Scientist: Which surface of the target does this minibinder cover?

Colleague: It lies across a face of 6,7-dimethyl-8-ribityllumazine synthase from Alphaproteobacteria, where a helix and a neighboring strand present nonpolar side chains bordered by charged ones.

Scientist: The target sequence is MIKRKVLLVVANYYNDIADDLVSGALKYINSNETIDDTFKIEHSIQKVPGAFEIPFIISSKRNLYDGFIALGCIIKGETYHFEVISNEVTRKLMDLSIDINKPIGFGLLTCHNKKQAKERSDPDKGNKGAEAAIGCFSGLFPKYING

The starting binder is MSDRRITVEVKRKGDNFWFLAQFKDRNGLLSPALVRVRRRRGESDAATVRRGRRQAIALARANAA

Here is the predicted structure of the unmutated complex.
Amino acid sequence: MIKRKVLLVVANYYNDIADDLVSGALKYINSNETIDDTFKIEHSIQKVPGAFEIPFIISSKRNLYDGFIALGCIIKGETYHFEVISNEVTRKLMDLSIDINKPIGFGLLTCHNKKQAKERSDPDKGNKGAEAAIGCFSGLFPKYING
Amino acid sequence: MSDRRITVEVKRKGDNFWFLAQFKDRNGLLSPALVRVRRRRGESDAATVRRGRRQAIALARANAA
């Protein structure tokens, strides 16, 4: 089988939210360990202090992985420069994905409060970690995953 | 018919289309979303853009909800 390597880059400033996002993403990845008996999926996880560090890590490791999953949470009033960080990181992730020509699954939550963040990250509710993993996989396997 | 609280920026390279949607909710929170779609076999550029915009807007609303 042909190996495809995915890096989860996790901003874990809010540890419980980050853990839920990772859990949802890993449930999806582990349910899709092989694609069409052709590809075998391997993953690694790297934690960073905040969302601002995610683009740098992806850029630094662009040649080591076939795809990336960006996971994190930014909460209004708890994160300094909340809206600036959210917009700038998201734009950088778009531009980086284009520049490196590799998919970056988007799982950076922007929330009003922690209750909202928990609801969106919970694998049994919003499950936004899984949505990010699906986004990455649709870029890696466009023939087999709709997107 | 577009929702004026949503802006979508589109960038294209080859068969790939990236959509950066930004949604400002009623409380002023700006929630970005990033979606990439690939042109499907037989799909026009216009159809691909419509599909990707729809996905990005839905994701931006979900992130803001």
């Amino acid at each position: 089988m042909i190996k495809r390597k995915v890096l989860l880059v996790v901003a874990n400033y809010y540890n419980d939210i980050a853990d839920d996002l990772v859990s949802g993403a890993l449930k999806y990845i582990n349910s899709n360990e092989t694609i069409d008996d052709t590809f075998k999926i391997e993953h690694s996880i790297q934690k960073v202090p905040g969302a601002f560090e995610i683009p740098f890590i992806i850029s630094s490791k662009r040649n080591l992985y076939d795809g990336f999953i960006a996971l994190g949470c930014i909460i209004k009033g708890e994160t300094y420069h909340f809206e600036v960080i959210s917009n700038e990181v998201t734009r950088k992730l778009m531009d980086l994905s284009i520049d490196i020509n590799k998919p970056i699954g988007f799982g950076l939550l922007t929330c009003h409060n922690k209750k909202q963040a928990k609801e969106r990250s919970d694998p049994d509710k919003g499950n936004k970690g899984a949505e990010a993993a699906i986004g990455c996989f649709s870029g890696l396997f466009p023939k087999y995953i709709n997107g | 018919m577009s929702d004026r609280r949503i802006t979508v920026e589109v960038k294209r390279k080859g068969d790939n289309f990236w959509f950066l949607a930004q949604f400002k909710d009623r409380n002023g929170l700006l929630s970005p979303a990033l979606v990439r779609v690939r042109r499907r076999r037989g799909e026009s550029d216009a159809a691909t853009v419509r599909r990707g915009r729809r996905q990005a807007i839905a994701l931006a609303r979900a992130n803001a909800a």

How should I read the results?

Colleague: Every structure and every change in binding here is computed, and none is measured. Edits are always in the binder, and each design is compared with the working design, the best so far.

Scientist: What does E9Y do on the first strand?

Colleague: That design is predicted to bind more weakly. E9 forms a salt bridge with target R91, and with tyrosine the binder has no reliable placement. The lost negative charge is a likely cause.

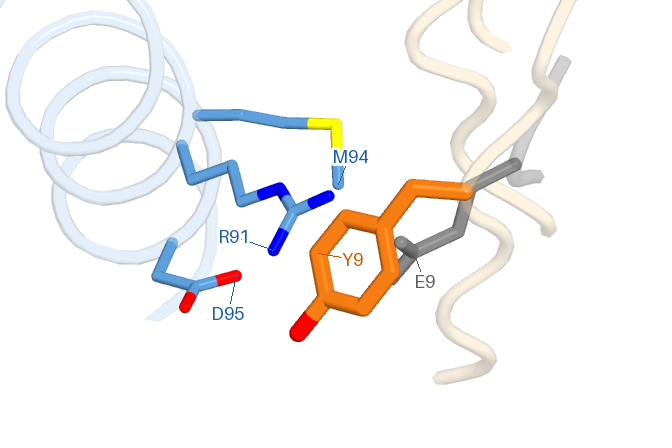
E9Y is shown beside target R91, M94 and D95, with the old side chain gray, the new one orange and target residues blue. Each close-up shows one of several predicted models, with close polar atoms joined by dashes; a bond that most other predictions lack is treated as absent in the text.

Scientist: And W18N/N63T?

Colleague: The calculation disfavors it. W18, on the second strand, rests against target M94, S97 and I98, while the backbone of helix residue N63 hydrogen-bonds to target R120. The new arrangement is uncertain. Removing a large ring from a nonpolar patch could hurt, though either edit may contribute.

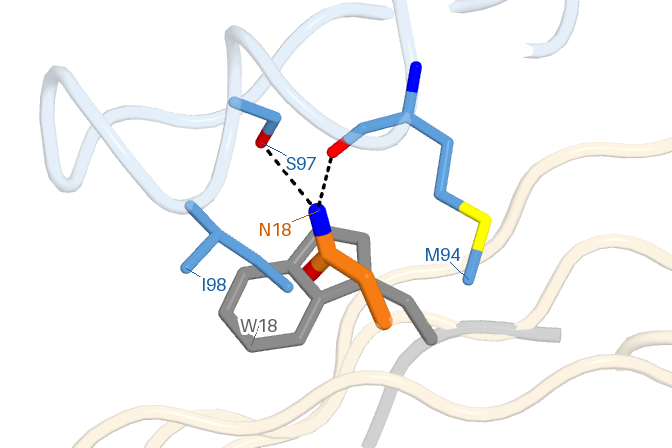
W18N is shown with target M94, S97 and I98.

Scientist: What about N16H/W18L/R40Y?

Colleague: It is inferior by the score, with no dependable pose. N16 only grazes target N101, and loop residue R40 the target's C-terminus, so suspicion falls on W18L. Leucine stays nonpolar but offers less surface and cannot make tryptophan's hydrogen bond to target S97.

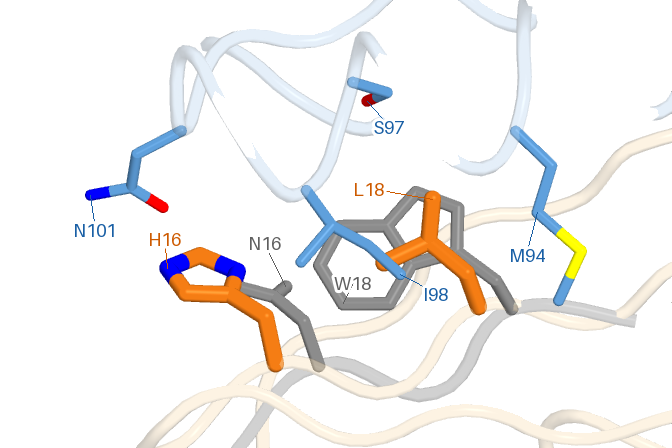
W18L and N16H appear with target M94, S97, I98 and N101.

Scientist: How does A64L fare, at the end of the helix?

Colleague: It is about level by the score, so the starting binder remains the working design. The backbone hydrogen bond from A64 to target R120 gives way to faint contact with target Q116 and R120. Leucine apparently finds little to bury itself against.

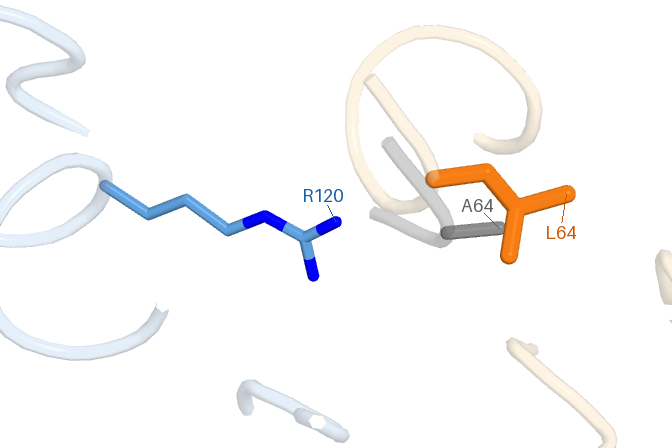
A64L is drawn beside target R120.

Scientist: What happens with N27D/L29N?

Colleague: The pair is favored by the calculation and becomes the working design. L29, on the third strand, lies against target F82, T110, C111 and H112, whereas asparagine merely brushes target K76 and E83. Loop residue 27 stays peripheral. Elsewhere, binder D25 gains a salt bridge to target K76, and the backbone of binder L30 bonds to target N87, though some packing is lost. Polar residues may suit this charged edge, but the two edits cannot be separated.

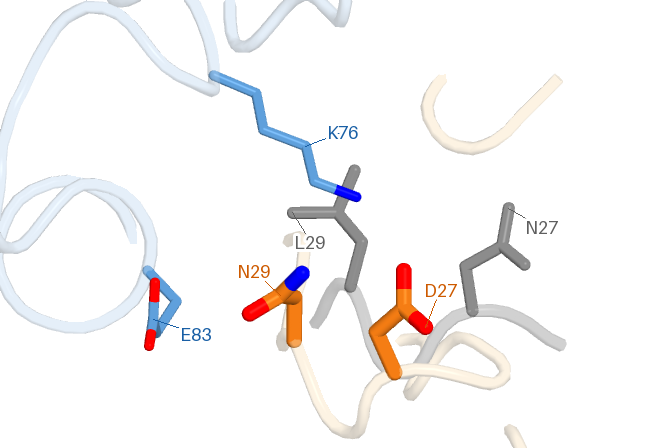
L29N and N27D appear near target K76 and E83, with the old binder laid onto the new pose.

Scientist: And E9S/K13R/L30F?

Colleague: Predicted binding is much weaker, and the binder cannot be placed with confidence. Beforehand, E9 pairs with target R91, K13 contacts target I98 and its backbone, and L30 bonds to target N87. Losing the acid at position 9 again looks costly, although the other edits may share the blame.

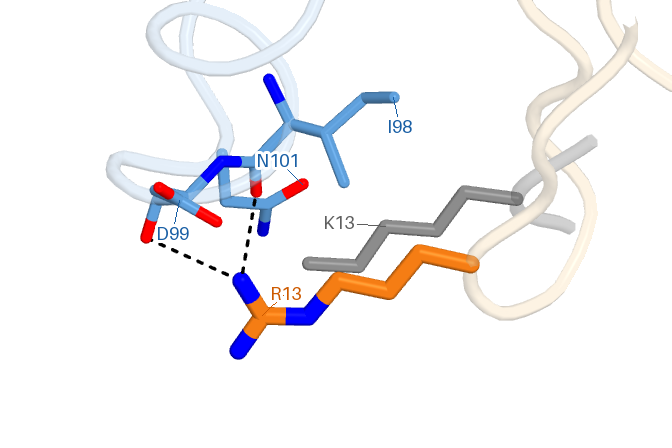
K13R is shown with target I98, D99 and N101.

Scientist: What comes of R36T/A64Q?

Colleague: This design is inferior by the score. On the third strand, R36 hydrogen-bonds to target S138, while the shorter threonine sits against target P103. Position 64 loses its backbone bond, which in the working design goes to target H112. The binder shifts, gaining hydrogen bonds to target S97 and N101 but losing salt bridges to target D95 and K76, seemingly a poor trade.

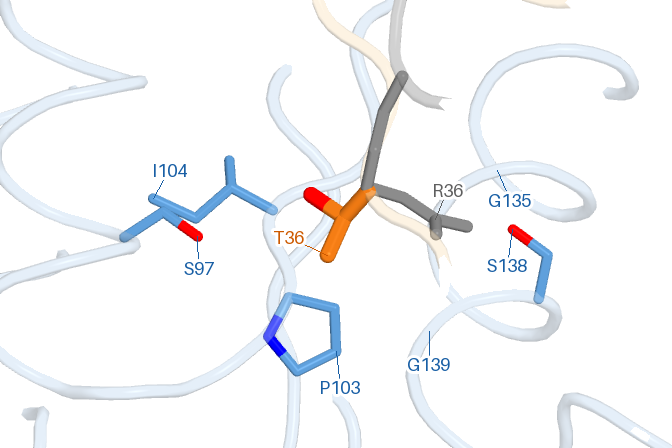
R36T appears among target S97, P103, I104, G135, S138 and G139.

Scientist: How about N29K/P32Q?

Colleague: The calculation strongly disfavors it and yields no trustworthy pose. P32, on the third strand, nestles against target S86, N87, T90 and T110, where flexible glutamine may fit poorly. Lysine at 29 could also repel target K76.

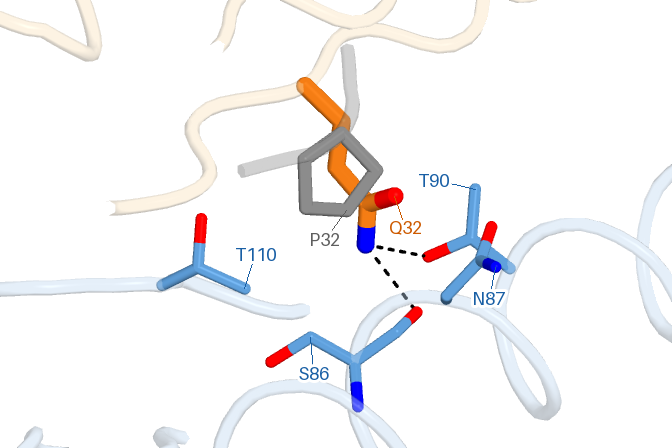
P32Q is drawn with target S86, N87, T90 and T110.

Scientist: And N29H alone?

Colleague: It is predicted to bind more tightly and is carried forward. Like asparagine, histidine only skims target K76 and E83, now also target T79, so its own contacts explain little. The gain may be indirect, since binder R26 now meets target H112 and the backbone of binder L30 bonds to target E83.

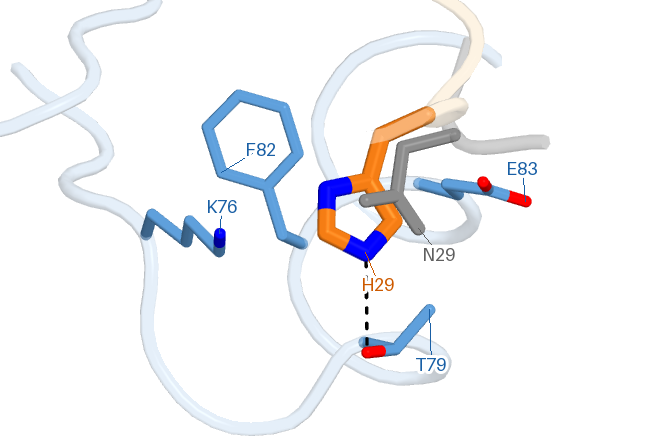
N29H is shown near target K76, T79, F82 and E83.

Scientist: What does W18F/S31Q/R36M do?

Colleague: It is superior by the score and becomes the working design. F18 keeps a ring on target M94 and I98 and adds target S97 and N101. Q31, on the third strand, hydrogen-bonds to target T110, which serine scarcely reaches. M36 exchanges arginine's bond to target S138 for packing against target K102, P103 and G139, plus a backbone-to-backbone bond with that glycine. The binder shifts and gives up its salt bridge to target D95. Broader packing plausibly outweighs that, but no single edit can take the credit.

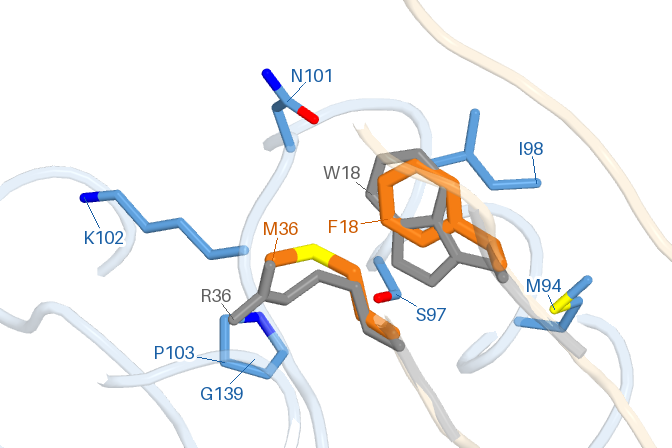
R36M and W18F appear with target M94, S97, I98, N101, K102, P103 and G139, with the old binder laid onto the new pose.

Scientist: What about A62R/N63M in the helix?

Colleague: The calculation favors it, and both edits are kept. R62 retains alanine's backbone bond to target K128 and adds a salt bridge to target E131. M63 lies against both of those residues, where asparagine meets only the lysine. Matching charge and a longer nonpolar side chain may together secure the helix.

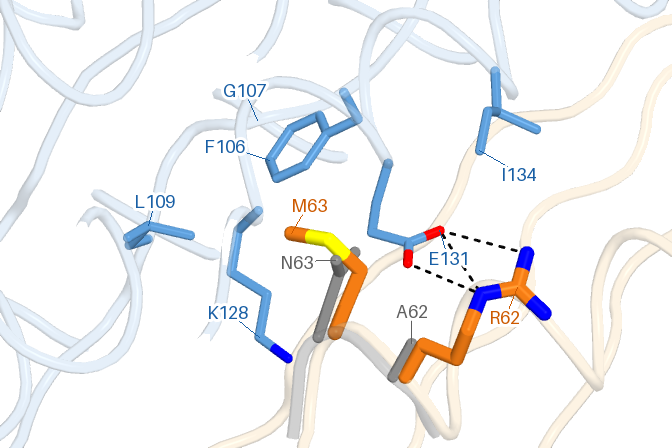
N63M and A62R are shown with target F106, G107, L109, K128, E131 and I134.

Scientist: And P32H/V37L/Q55H?

Colleague: It is far inferior by the score. H32 still touches target T90 and F106, strand residue L37 makes fuller contact with target S138, and helix position 55 stays marginal. Binder E9 loses contact with target M94, and binder D27 with target H112, but the contacts hardly explain so large a drop. Proline's backbone constraint may matter.

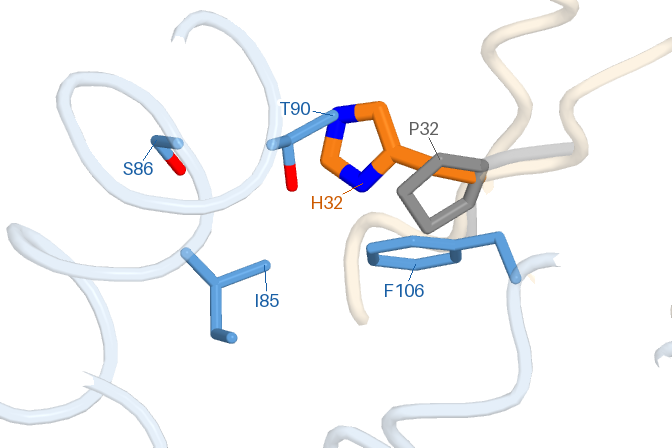
P32H appears beside target I85, S86, T90 and F106.

Scientist: How does F19Y/L59P turn out?

Colleague: That design is predicted to bind more weakly. Either ring at strand position 19 just grazes target M94, and proline, like L59, contacts target E131. Proline tends to distort helices, however, which might explain why nearby binder R62 loses its backbone bond to target K128.

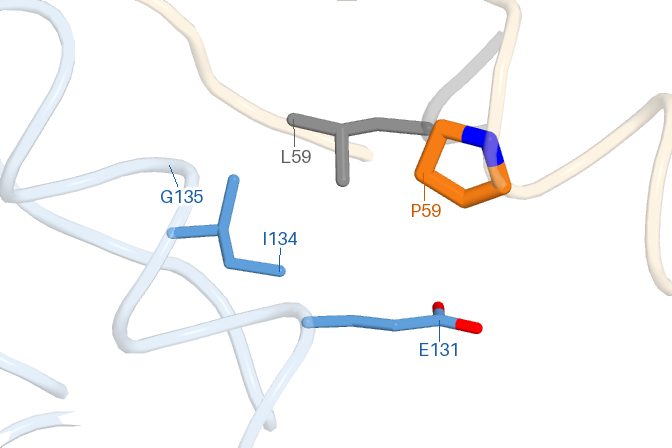
L59P is drawn with target E131, I134 and G135.

Scientist: What about F18W/H29I/M63N?

Colleague: It is heavily disfavored by the calculation. In the working design, H29 now sits against target F82, T110 and H112 and hydrogen-bonds to target E83 and H112. Isoleucine keeps the packing but cannot make those bonds. W18 bonds to target S97 but leaves target M94, and N63 lets go of target E131. Each loss could contribute.

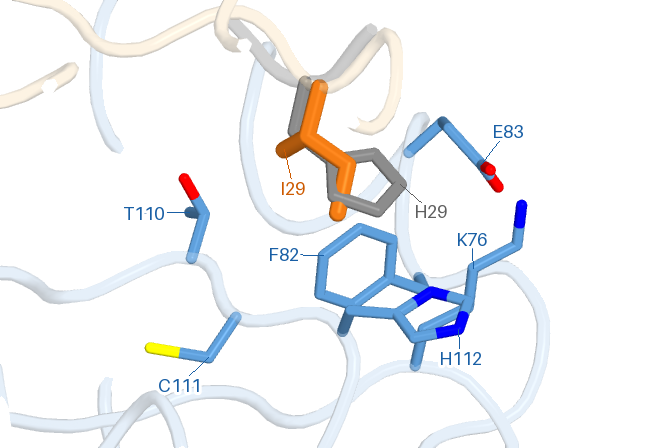
H29I is shown among target K76, F82, E83, T110, C111 and H112.

Scientist: And L20F/L59F?

Colleague: The pair is predicted to bind much more weakly. L20, on the second strand, covers target T90 and M94, and phenylalanine adds target R91. Position 59 moves from target E131 to target F106. The binder shifts, breaking the working design's salt bridge between binder D25 and target R120. The bulkier rings may push it out of a better fit.

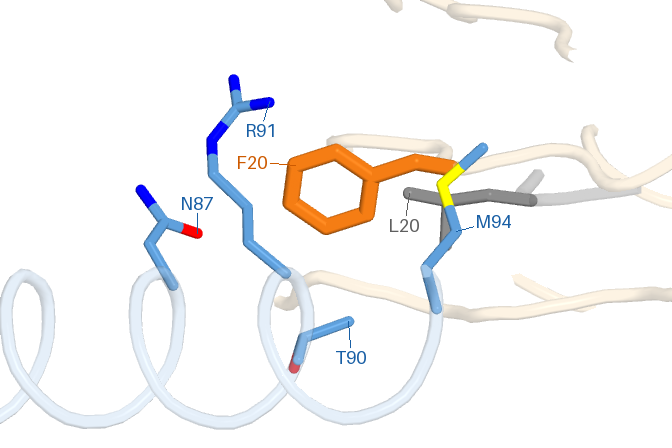
L20F appears with target N87, T90, R91 and M94.

Scientist: What does Q55E do?

Colleague: Predicted binding is essentially unchanged, so Q55 stays. Glutamate hydrogen-bonds to target S138, which glutamine hardly reaches, but binder M36 loses its backbone bond to that same serine. The two effects may cancel.

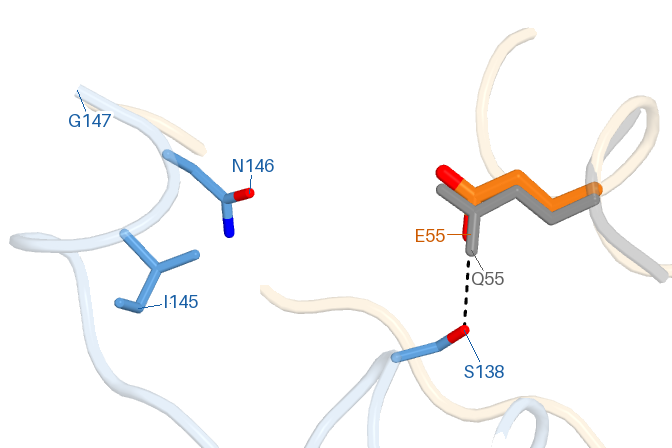
Q55E is drawn near target S138, I145, N146 and G147.

Scientist: How about F19V/M36Y/R40F?

Colleague: By the score, it is greatly inferior. Y36 gains hydrogen bonds to target N101 but lacks methionine's backbone bonds to target S138 and G139. V19 makes no lasting contact, and F40 reaches target K143. Meanwhile, binder F18 separates from target M94, and binder L34 from target L93 and F106. New contacts at the rim seem to come at the expense of central packing.

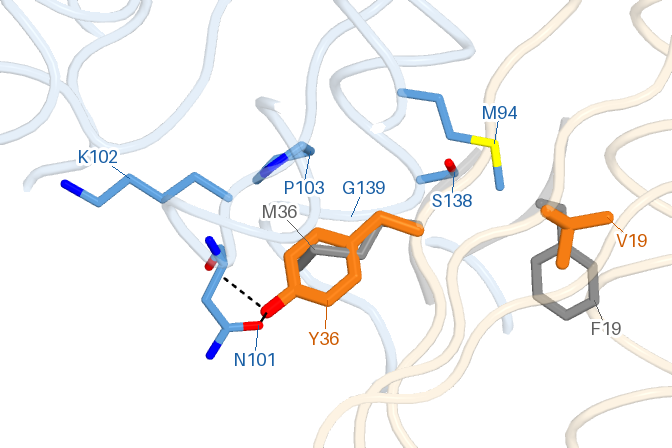
M36Y and F19V appear with target M94, N101, K102, P103, S138 and G139.

Scientist: And Q31Y/Q55H?

Colleague: The calculation has no real preference, so the working design stands. Tyrosine trades glutamine's bond to the backbone of target T110 for packing against target R120, and H55 has no steady partner. That arginine loses its salt bridge with binder D25 but gains a bond to the backbone of binder M63, perhaps an even exchange.

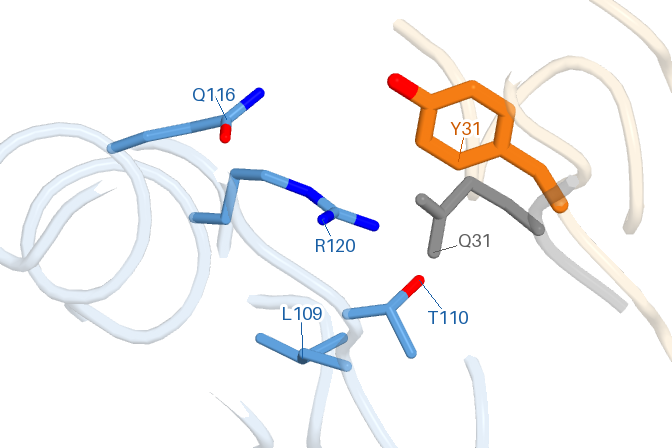
Q31Y is shown with target L109, T110, Q116 and R120.

Scientist: Which design is best overall?

Colleague: The one carrying W18F/N27D/L29H/S31Q/R36M/A62R/N63M. It is predicted to bind far more tightly than the starting binder, with a confidently modelled interface.

Its sequence is MSDRRITVEVKRKGDNFFFLAQFKDRDGHLQPALVMVRRRRGESDAATVRRGRRQAIALARRMAA

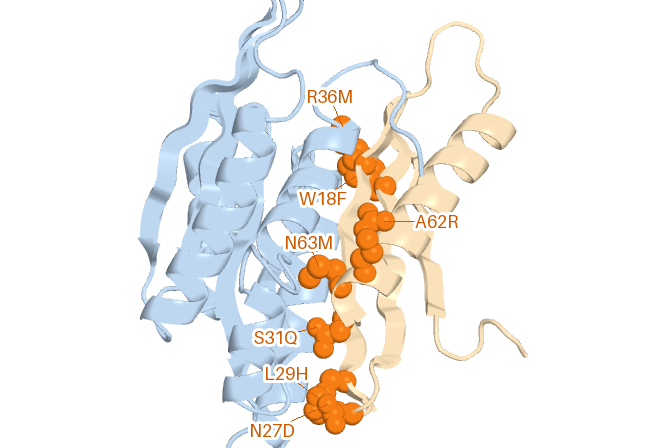
The whole final complex shows the target in pale blue and the binder in pale orange, with side chains that differ from the start as orange spheres.

Scientist: So what does this target want from a binder?

Colleague: The predictions favor a nonpolar sheet face, with binder F18, L20, P32 and L34 covering the patch around target T90, M94, I98 and F106, and binder M36 lying along target P103 and G139. Around it they favor matched polar partners: an acid at binder position 9 for target R91, a hydrogen-bonding histidine at 29 for target E83 and H112, and arginine at 62, with methionine beside it, for target E131 and K128. Binder positions 31, 55 and 64 look more tolerant.

They disfavor designs that remove the acid at 9 or the ring at 18, replace P32, put proline into the helix at 59, or bring aromatic bulk to 20, 36 and 59. Most of those edits come in groups, so their individual roles remain inferences.